Q: A phenylalanine on a strand, beside helices bearing isoleucines, marks this site on a plasmid stabilization protein from Methanomicrobiales. What does an antibody Fv need to bind there?

Target: MTYSIGFSKAGDRDISKLPADVTIRIIKALEKILDDPFVHIQKMKGDHAPPQYKIRVGEYRVILILDKSDNTLLVDGAGHRSTIYKRYGKG

Starting Fv: VH: EVQLVESGAEVKKPGASVKVSCKASGYTFLTYAIHWVRQAPGQRLEWMGWILPALDTTKYSQKFQDRVTITRDTSASTAYMELSSLRSEDTAIYYCARILRPHIRLSGGPGRSTLAYWGQGTLVTVSS VL: QSALTQPASVSGSPGQSITISCTGTSSDVGNLKYVSWFQQHPGKAPKLMLYDVSKRPSGVSSRFSGSKSGNTASLTISGLQAEDEADYYCSSDTRNGDVVFGGGTKLTVL

Co-folded model of the target and the binder:
């Protein structure tokens, strides 16, 4: 099964705010999801539709949404671990 | 605002090479593939290849892969297309274009190349 | 033949609707899931009018709409205006990750 990585408007906006070195590390990590079955990807807690997943990149987190109809993992958010979960968790 | 500004027109002799630059501004250069597309006078648009700056990965059209090299300079937010062994039929306007949103795929796999932003075009004339 | 086939020309009168077709003629272009449409006026770079078959970028008039049936995508321009006179190209990704353009359609507004 061949997947690609896409970006939602929110994900694209988040990435655009990050320092260049962080952005490069995130993009490399996303490429590894496509190539390496051992890359850590965790389903996020909560009853989300569609399901949400995360990966860790140092102190940063990237939130992914699975679109099975399009064979696409959509980056929906990216940010520092201290702030990113406020958008995806319950307060 | 997103802008792609290409280098100026060039006149070349057959057998020479040309290197066209595409300076990007108004967005994060690293995450968006830059495509190169040319158009000979009165002819259709013709895709040449792309580069993803963050990874320095490229894909070339089979027609051009033995003569084209696409590179980038991340510190200058600039992509380049070099076409070697020029022929008269290479006379064309050369465009760079940026995809609408970032998209990462395995090399050689299917993609989603929504070319949303275009440079102004660079006329390259090859004549003896 | 091109992997994407378009009519060489179409014409219409102001106020009418016209449709430009883009047909996949080889297995390389599959089912045209991610078709884009471009408008090009003389001397200008192409402008994205539609993507993903039917989505309009910000700033593109709702007079431009898109659809797909089988291996044929269609661009429809309603309420035709003089400034719509231009060349129109469809594009798609191939199965091996290349980008292909149709041969282009010259739209004349009479």
């Amino acid at each position: 099964m061949t997947y690609s990585i896409g970006f939602s408007k929110a994900g694209d906006r988040d990435i655009s705010k990050l320092p260049a070195d962080v952005t490069i590390r995130i993009i490399k990590a996303l490429e590894k999801i496509l190539d390496d079955p051992f890359v850590h990807i965790q389903k996020m807690k909560g009853d989300h539709a569609p399901p949400q997943y995360k990966i860790r990149v140092g102190e940063y987190r990237v939130i992914l949404i699975l679109d099975k109809s399009d064979n696409t993992l959509l980056v929906d958010g990216a940010g520092h671990r201290s702030t990113i979960y406020k958008r995806y968790g319950k307060g | 605002e997103v802008q792609l500004v290409e280098s100026g027109a060039e006149v070349k002799k057959p057998g020479a090479s040309v290197k066209v630059s595409c300076k990007a501004s108004g967005y994060t250069f690293l995450t968006y593939a830059i495509h190169w597309v040319r158009q000979a006078p009165g002819q259709r648009l013709e895709w040449m290849g792309w580069i993803l700056p963050a990874l320095d990965t490229t894909k070339y059209s089979q027609k051009f892969q033995d003569r084209v090299t696409i590179t980038r300079d991340t510190s200058a937010s600039t992509a380049y297309m070099e076409l070697s062994s020029l022929r008269s039929e290479d006379t064309a306007i050369y465009y760079c274009a940026r995809i609408l949103r970032p998209h990462i795929r395995l090399s050689g796999g299917p993609g989603r190349s929504t070319l949303a932003y275009w440079g102004q075009g660079t006329l390259v004339t090859v004549s003896s | 033949q091109s992997a994407l086939t378009q009519p060489a020309s179409v014409s219409g009168s102001p106020g009418q609707s016209i449709t430009i077709s883009c047909t996949g003629t080889s297995s390389d272009v599959g089912n045209l899931k991610y078709v884009s449409w471009f408008q090009q006026h003389p001397g200008k770079a192409p402008k994205l009018m539609l993507y993903d078959v039917s989505k309009r970028p910000s700033g593109v008039s709702s007079r431009f709409s898109g659809s797909k049936s089988g291996n044929t995508a269609s661009l429809t321009i309603s309420g035709l205006q003089a400034e719509d006179e231009a060349d129109y190209y469809c594009s798609s990704d191939t199965r091996n990750g290349d980008v292909v353009f149709g041969g282009g359609t010259k739209l004349t507004v009479l």

A: Every structure and outcome here is computed, not measured, and may be mistaken. Numbering is sequential along each chain. Each mutant is built on, and compared with, the best design so far, the incumbent.

Q: Can I order VH I104→Q and L106→I with VL Y34→P without losing binding?

A: No, predicted binding drops. VH I104 pairs backbones with target I5 and nestles against F7 and I27. Glutamine only touches I5, the other replacements lose their contacts, and the pose shifts. The blame can't be apportioned.

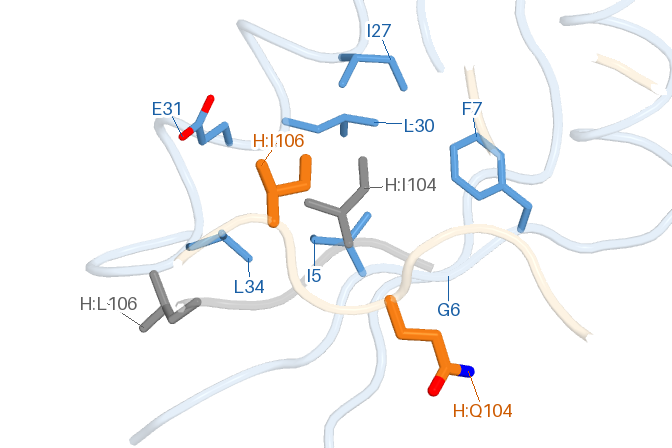
VH I104→Q and L106→I near target I5, F7 and L34, with old side chains gray, new ones orange and the target blue. These views use one predicted model apiece and draw its polar contacts as dashes; some don't hold up in repeat predictions, and the text doesn't count them.

Q: Would VH L106→Y hurt binding?

A: No real effect is predicted. Tyrosine keeps target L34, reaches T2 and hydrogen-bonds to D35, yet the extra bonding brings no evident gain. Leucine stays.

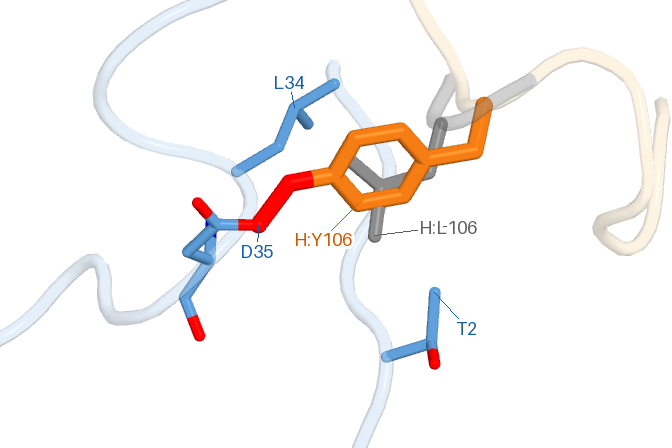
VH L106→Y near target T2, L34 and D35.

Q: How do VH T28→S, L30→Y and T31→R rate for affinity?

A: Strongly negative, by prediction. VH L30 and T31 lie against the target's A20, T23, I24 and I27. Bulk and charge may suit that largely nonpolar surface poorly, but the mutant can't be placed reliably.

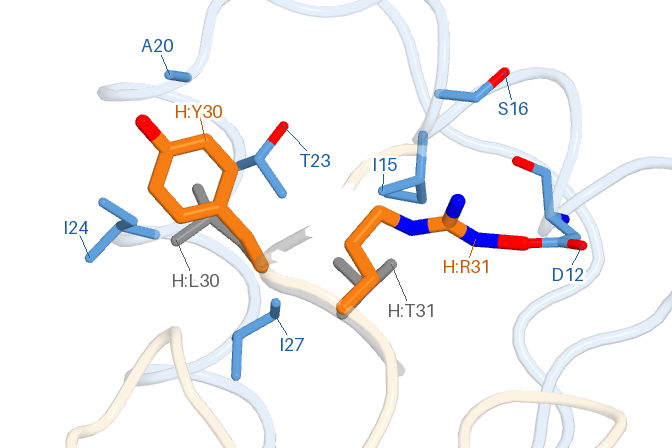
VH T31→R and L30→Y near target I15, T23, I24 and I27.

Q: Do VH T31→I and S107→N weaken the hold?

A: No, the modelled hold is firmer, and this becomes the incumbent. Threonine touches only target I27, while isoleucine also reaches F7 and I15, plausibly filling a hydrophobic patch. VH 107 has no lasting contact either way, though its share isn't isolated.

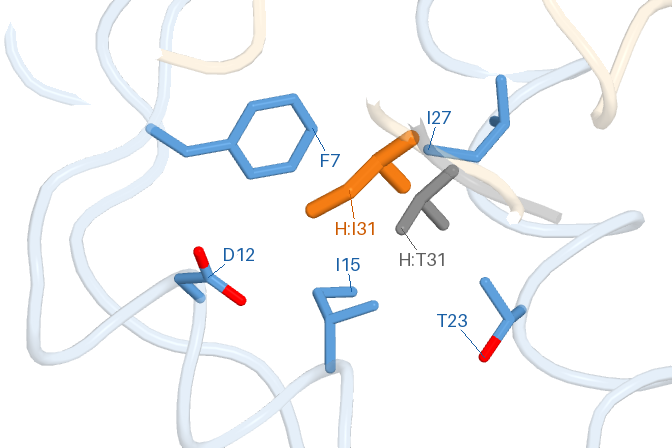
VH T31→I near target F7, I15 and I27.

Q: How would you categorise VH L30→V with L55→I?

A: Affinity-reducing, as computed. VH 55 still meets target I27, K28 and E31, but the shorter valine keeps only I24, giving up A20 and T23. VH I104 also loses side-chain contact with target I5 and F7.

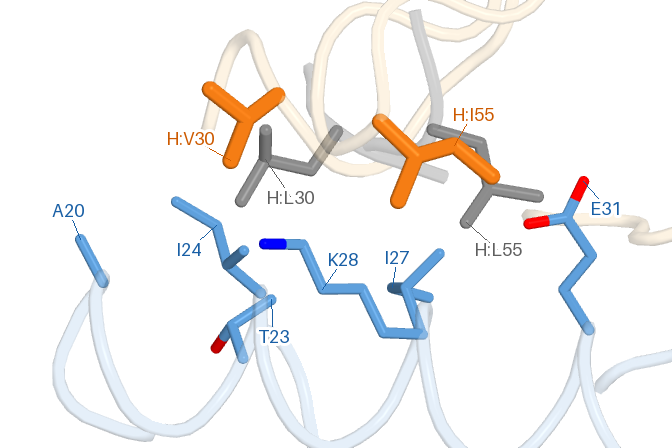
VH L55→I and L30→V near target T23, I24, I27 and K28.

Q: Can I safely order VH A54→Q?

A: No, expect a large drop. Both residues touch target I27, but with glutamine VH L30 leaves target A20 and T23. A long polar side chain probably fits badly against this helix.

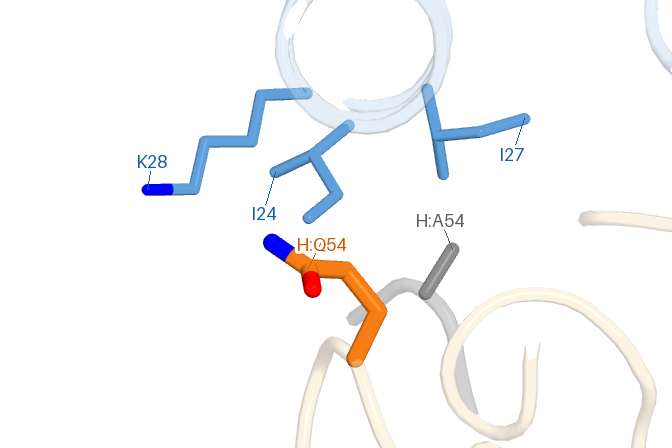
VH A54→Q near target I24, I27 and K28.

Q: Would VL D98→E hurt?

A: Likely no real effect. Neither acid makes lasting contact with the target, and the incumbent stands.

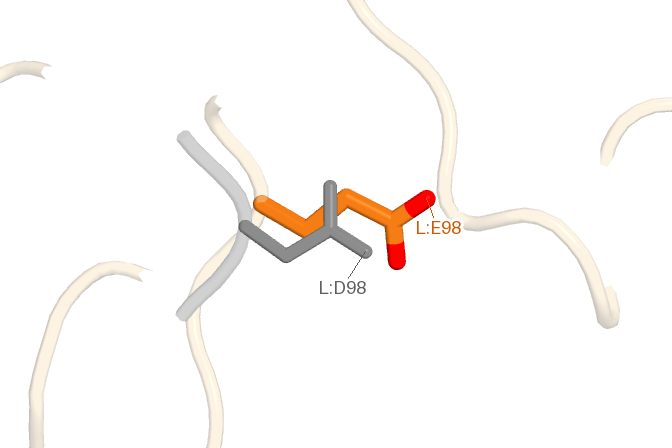
VL D98→E, with no target residue close enough to draw.

Q: How does VH P102→A rate?

A: Positive, most likely, and it is carried forward. Both residues touch target F7, so contacts don't explain the gain. Removing proline's ring may let CDR-H3 settle more comfortably.

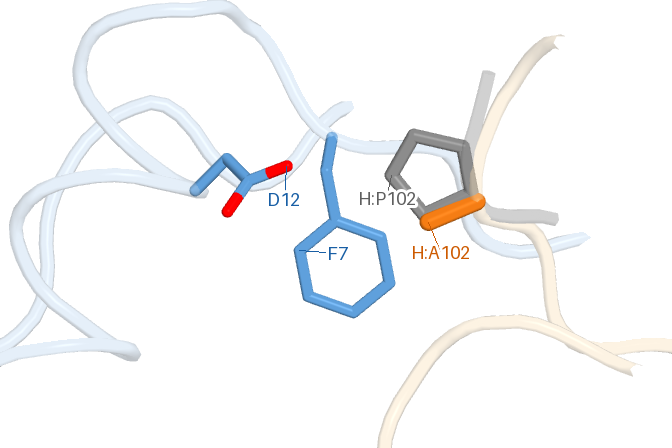
VH P102→A near target F7 and D12.

Q: Do VH T28→I and G109→K weaken the hold?

A: Yes, the predicted hold is reduced. Isoleucine touches target D12, I15 and S16 but cannot make threonine's hydrogen bond to D12. Lysine reaches target T2, at a possible cost in loop flexibility. Either could be responsible.

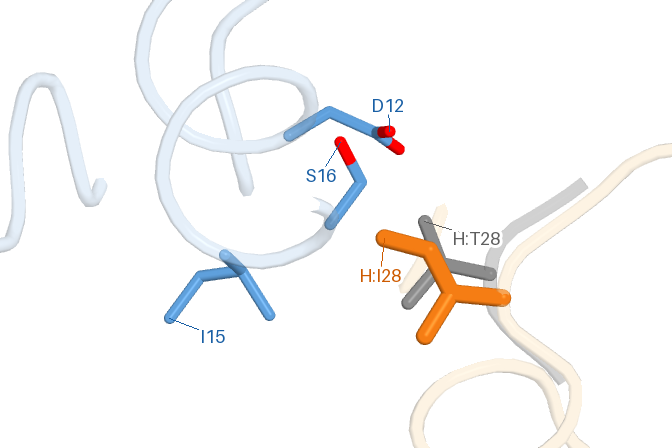
VH T28→I near target D12, I15 and S16.

Q: How would you categorise VH L30→I, I104→K and R105→K?

A: Sharply affinity-reducing in the prediction. The pose moves: VH 104 abandons target I5, F7 and I27 for T2, VH 30 keeps only T23, and VH 105 loses its faint contacts. Charge in a hydrophobic seat is one plausible cause.

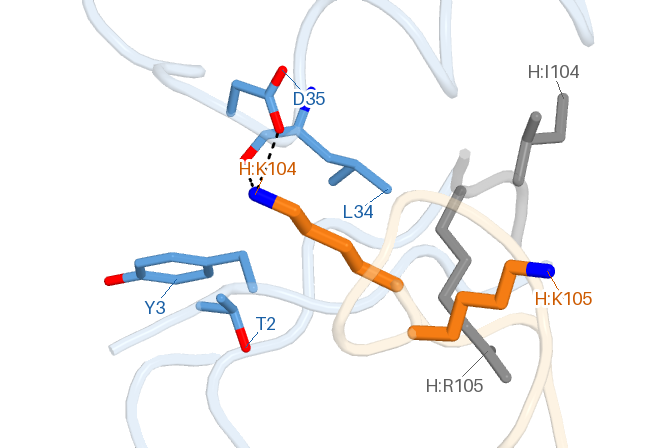
VH I104→K and R105→K near target T2, Y3 and L34, with the old binder laid onto the new pose.

Q: Can I order VH I31→Q without losing binding?

A: No, predicted binding falls steeply. Glutamine keeps target I15 and hydrogen-bonds to D12, but loses F7 and I27, while VH T28 loses its own bond to D12. This lone change suggests that position 31 needs nonpolar contact.

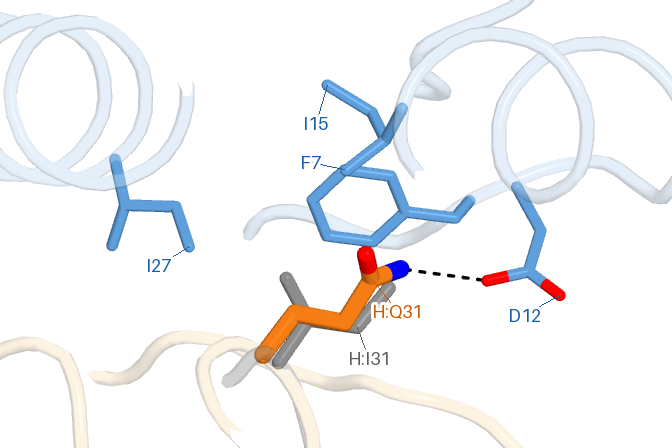
VH I31→Q near target F7, D12, I15 and I27.

Q: Would VH R101→E, L106→P and T114→V hurt?

A: No, they should help, and the mutant becomes the incumbent. Proline keeps target L34 and adds T2, while the backbones of VH N107 and G108 now hydrogen-bond to target E31. VH R112 loses its salt bridge to target D70. Proline may brace the loop, but VH 101 and 114, despite lacking steady contacts, could contribute too.

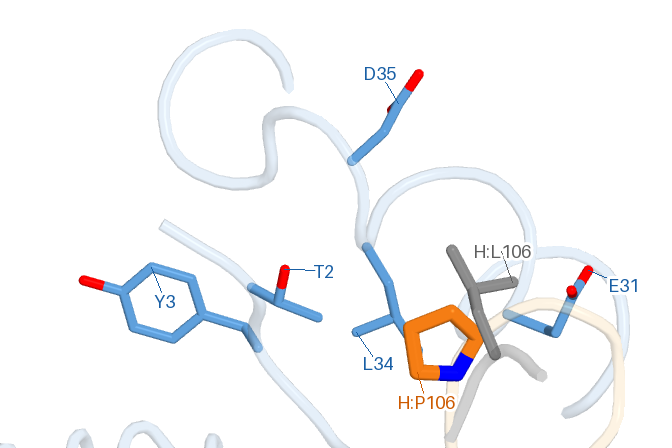
VH L106→P near target T2, E31 and L34.

Q: How does VH L30→F rate?

A: Negative, most likely. Phenylalanine meets target A20, T23 and I24 just as leucine does, so contacts give no reason. The rigid ring may fit less well.

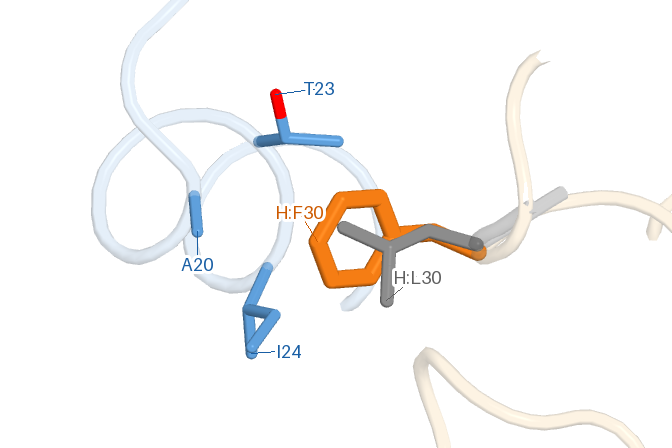
VH L30→F near target A20, T23 and I24.

Q: Does VH I104→M weaken the hold?

A: Yes, in the model. Methionine preserves backbone pairing with target I5 but trades F7 for target L30, and the loop's backbone bonds to E31 disappear. Isoleucine's branched shape seems to matter beyond hydrophobicity.

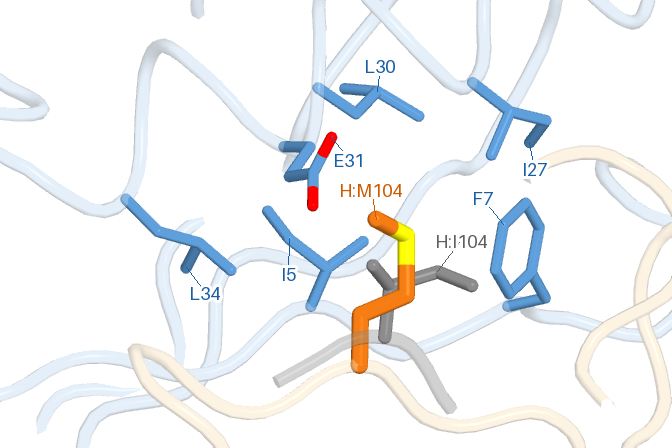
VH I104→M near target I5, F7, I27 and E31.

Q: How would you categorise VH L30→F, L55→D and H103→Y?

A: Strongly affinity-reducing, as predicted, with no trustworthy pose to inspect. Phenylalanine already fares worse alone. Aspartate would put an acid near target E31, and tyrosine replaces histidine's fit against S4 and I5, but neither is isolated.

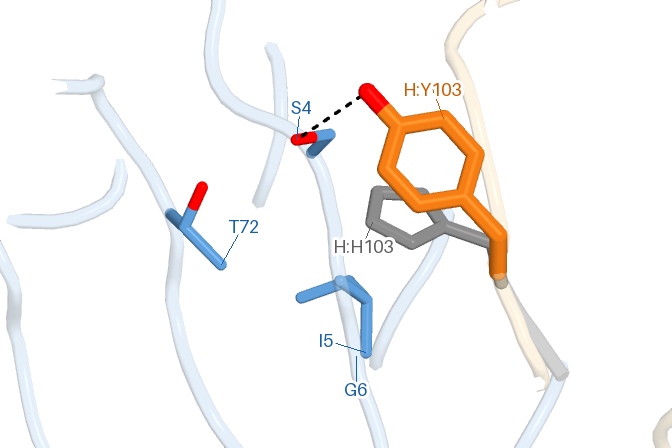
VH H103→Y near target S4, I5, G6 and T72.

Q: Can I safely order VH Y32→N with A54→V?

A: No, binding likely drops. Tyrosine hydrogen-bonds to target D12, which the shorter asparagine only grazes. Valine adds target I24 to I27, though its bulk may crowd the helix.

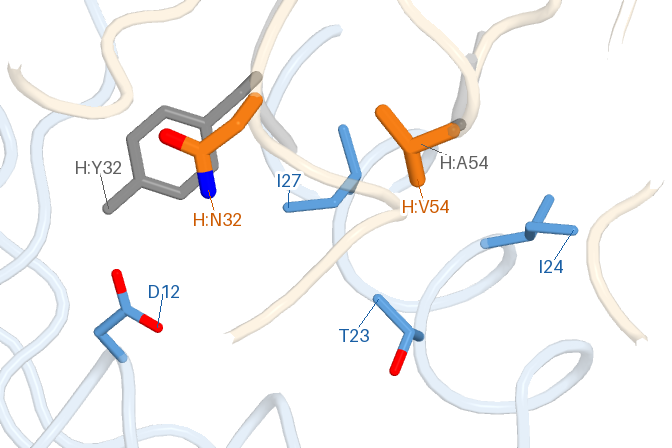
VH A54→V and Y32→N near target D12, I24 and I27.

Q: Would VH I31→T with P106→L hurt?

A: Yes, badly, by prediction. Restoring these starting residues loses target F7 at VH 31 and T2 at VH 106, and VH T28 loses its bond to D12. VL Y34 regains a bond to target D70, apparently too little to compensate.

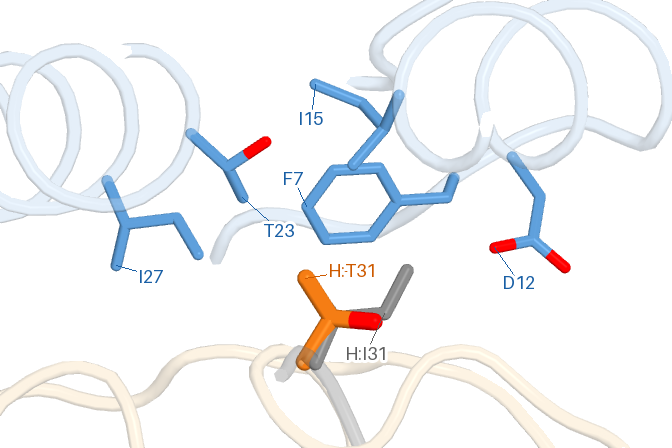
VH I31→T near target F7, I15 and I27.

Q: Which design is best overall?

A: The incumbent, carrying VH T31→I, R101→E, P102→A, L106→P, S107→N and T114→V. Its interface is confidently modelled, and its predicted binding is far better than the start's.

Final Fv: VH: EVQLVESGAEVKKPGASVKVSCKASGYTFLIYAIHWVRQAPGQRLEWMGWILPALDTTKYSQKFQDRVTITRDTSASTAYMELSSLRSEDTAIYYCARILEAHIRPNGGPGRSVLAYWGQGTLVTVSS VL: QSALTQPASVSGSPGQSITISCTGTSSDVGNLKYVSWFQQHPGKAPKLMLYDVSKRPSGVSSRFSGSKSGNTASLTISGLQAEDEADYYCSSDTRNGDVVFGGGTKLTVL

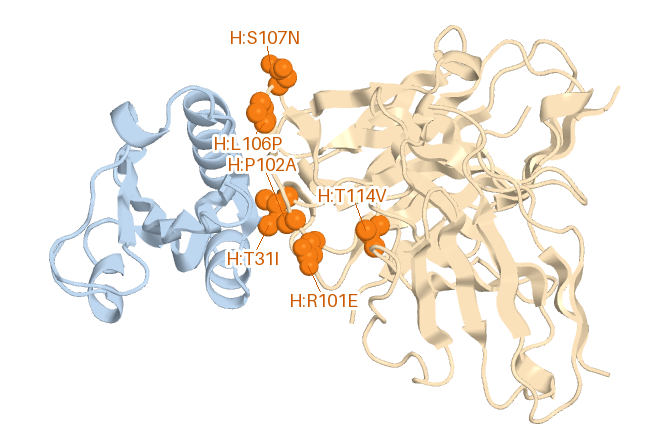
The final complex, with the target pale blue, the binder pale orange and side chains differing from the start as orange spheres.

Q: What does this target want from a binder?

A: The predictions favor nonpolar side chains of the right shape around target F7 and I27: isoleucine at VH 31 and 104, alanine at VH 54 and 102, and leucines at VH 30 and 55 along the helix. VH I104 also pairs its backbone with target I5.

At the edges, the favored design has VH T28 and Y32 hydrogen-bonding to target D12, VH H103 bonding to S4, and VH P106 against L34, followed by backbone bonds to E31. Those preferences rest largely on combined changes.

The predictions argue against glutamine at VH 31 or 54, phenylalanine at VH 30, and methionine at VH 104, where polar or charged residues also look risky. Avoid trading contact with the hydrophobic patch for an extra hydrogen bond.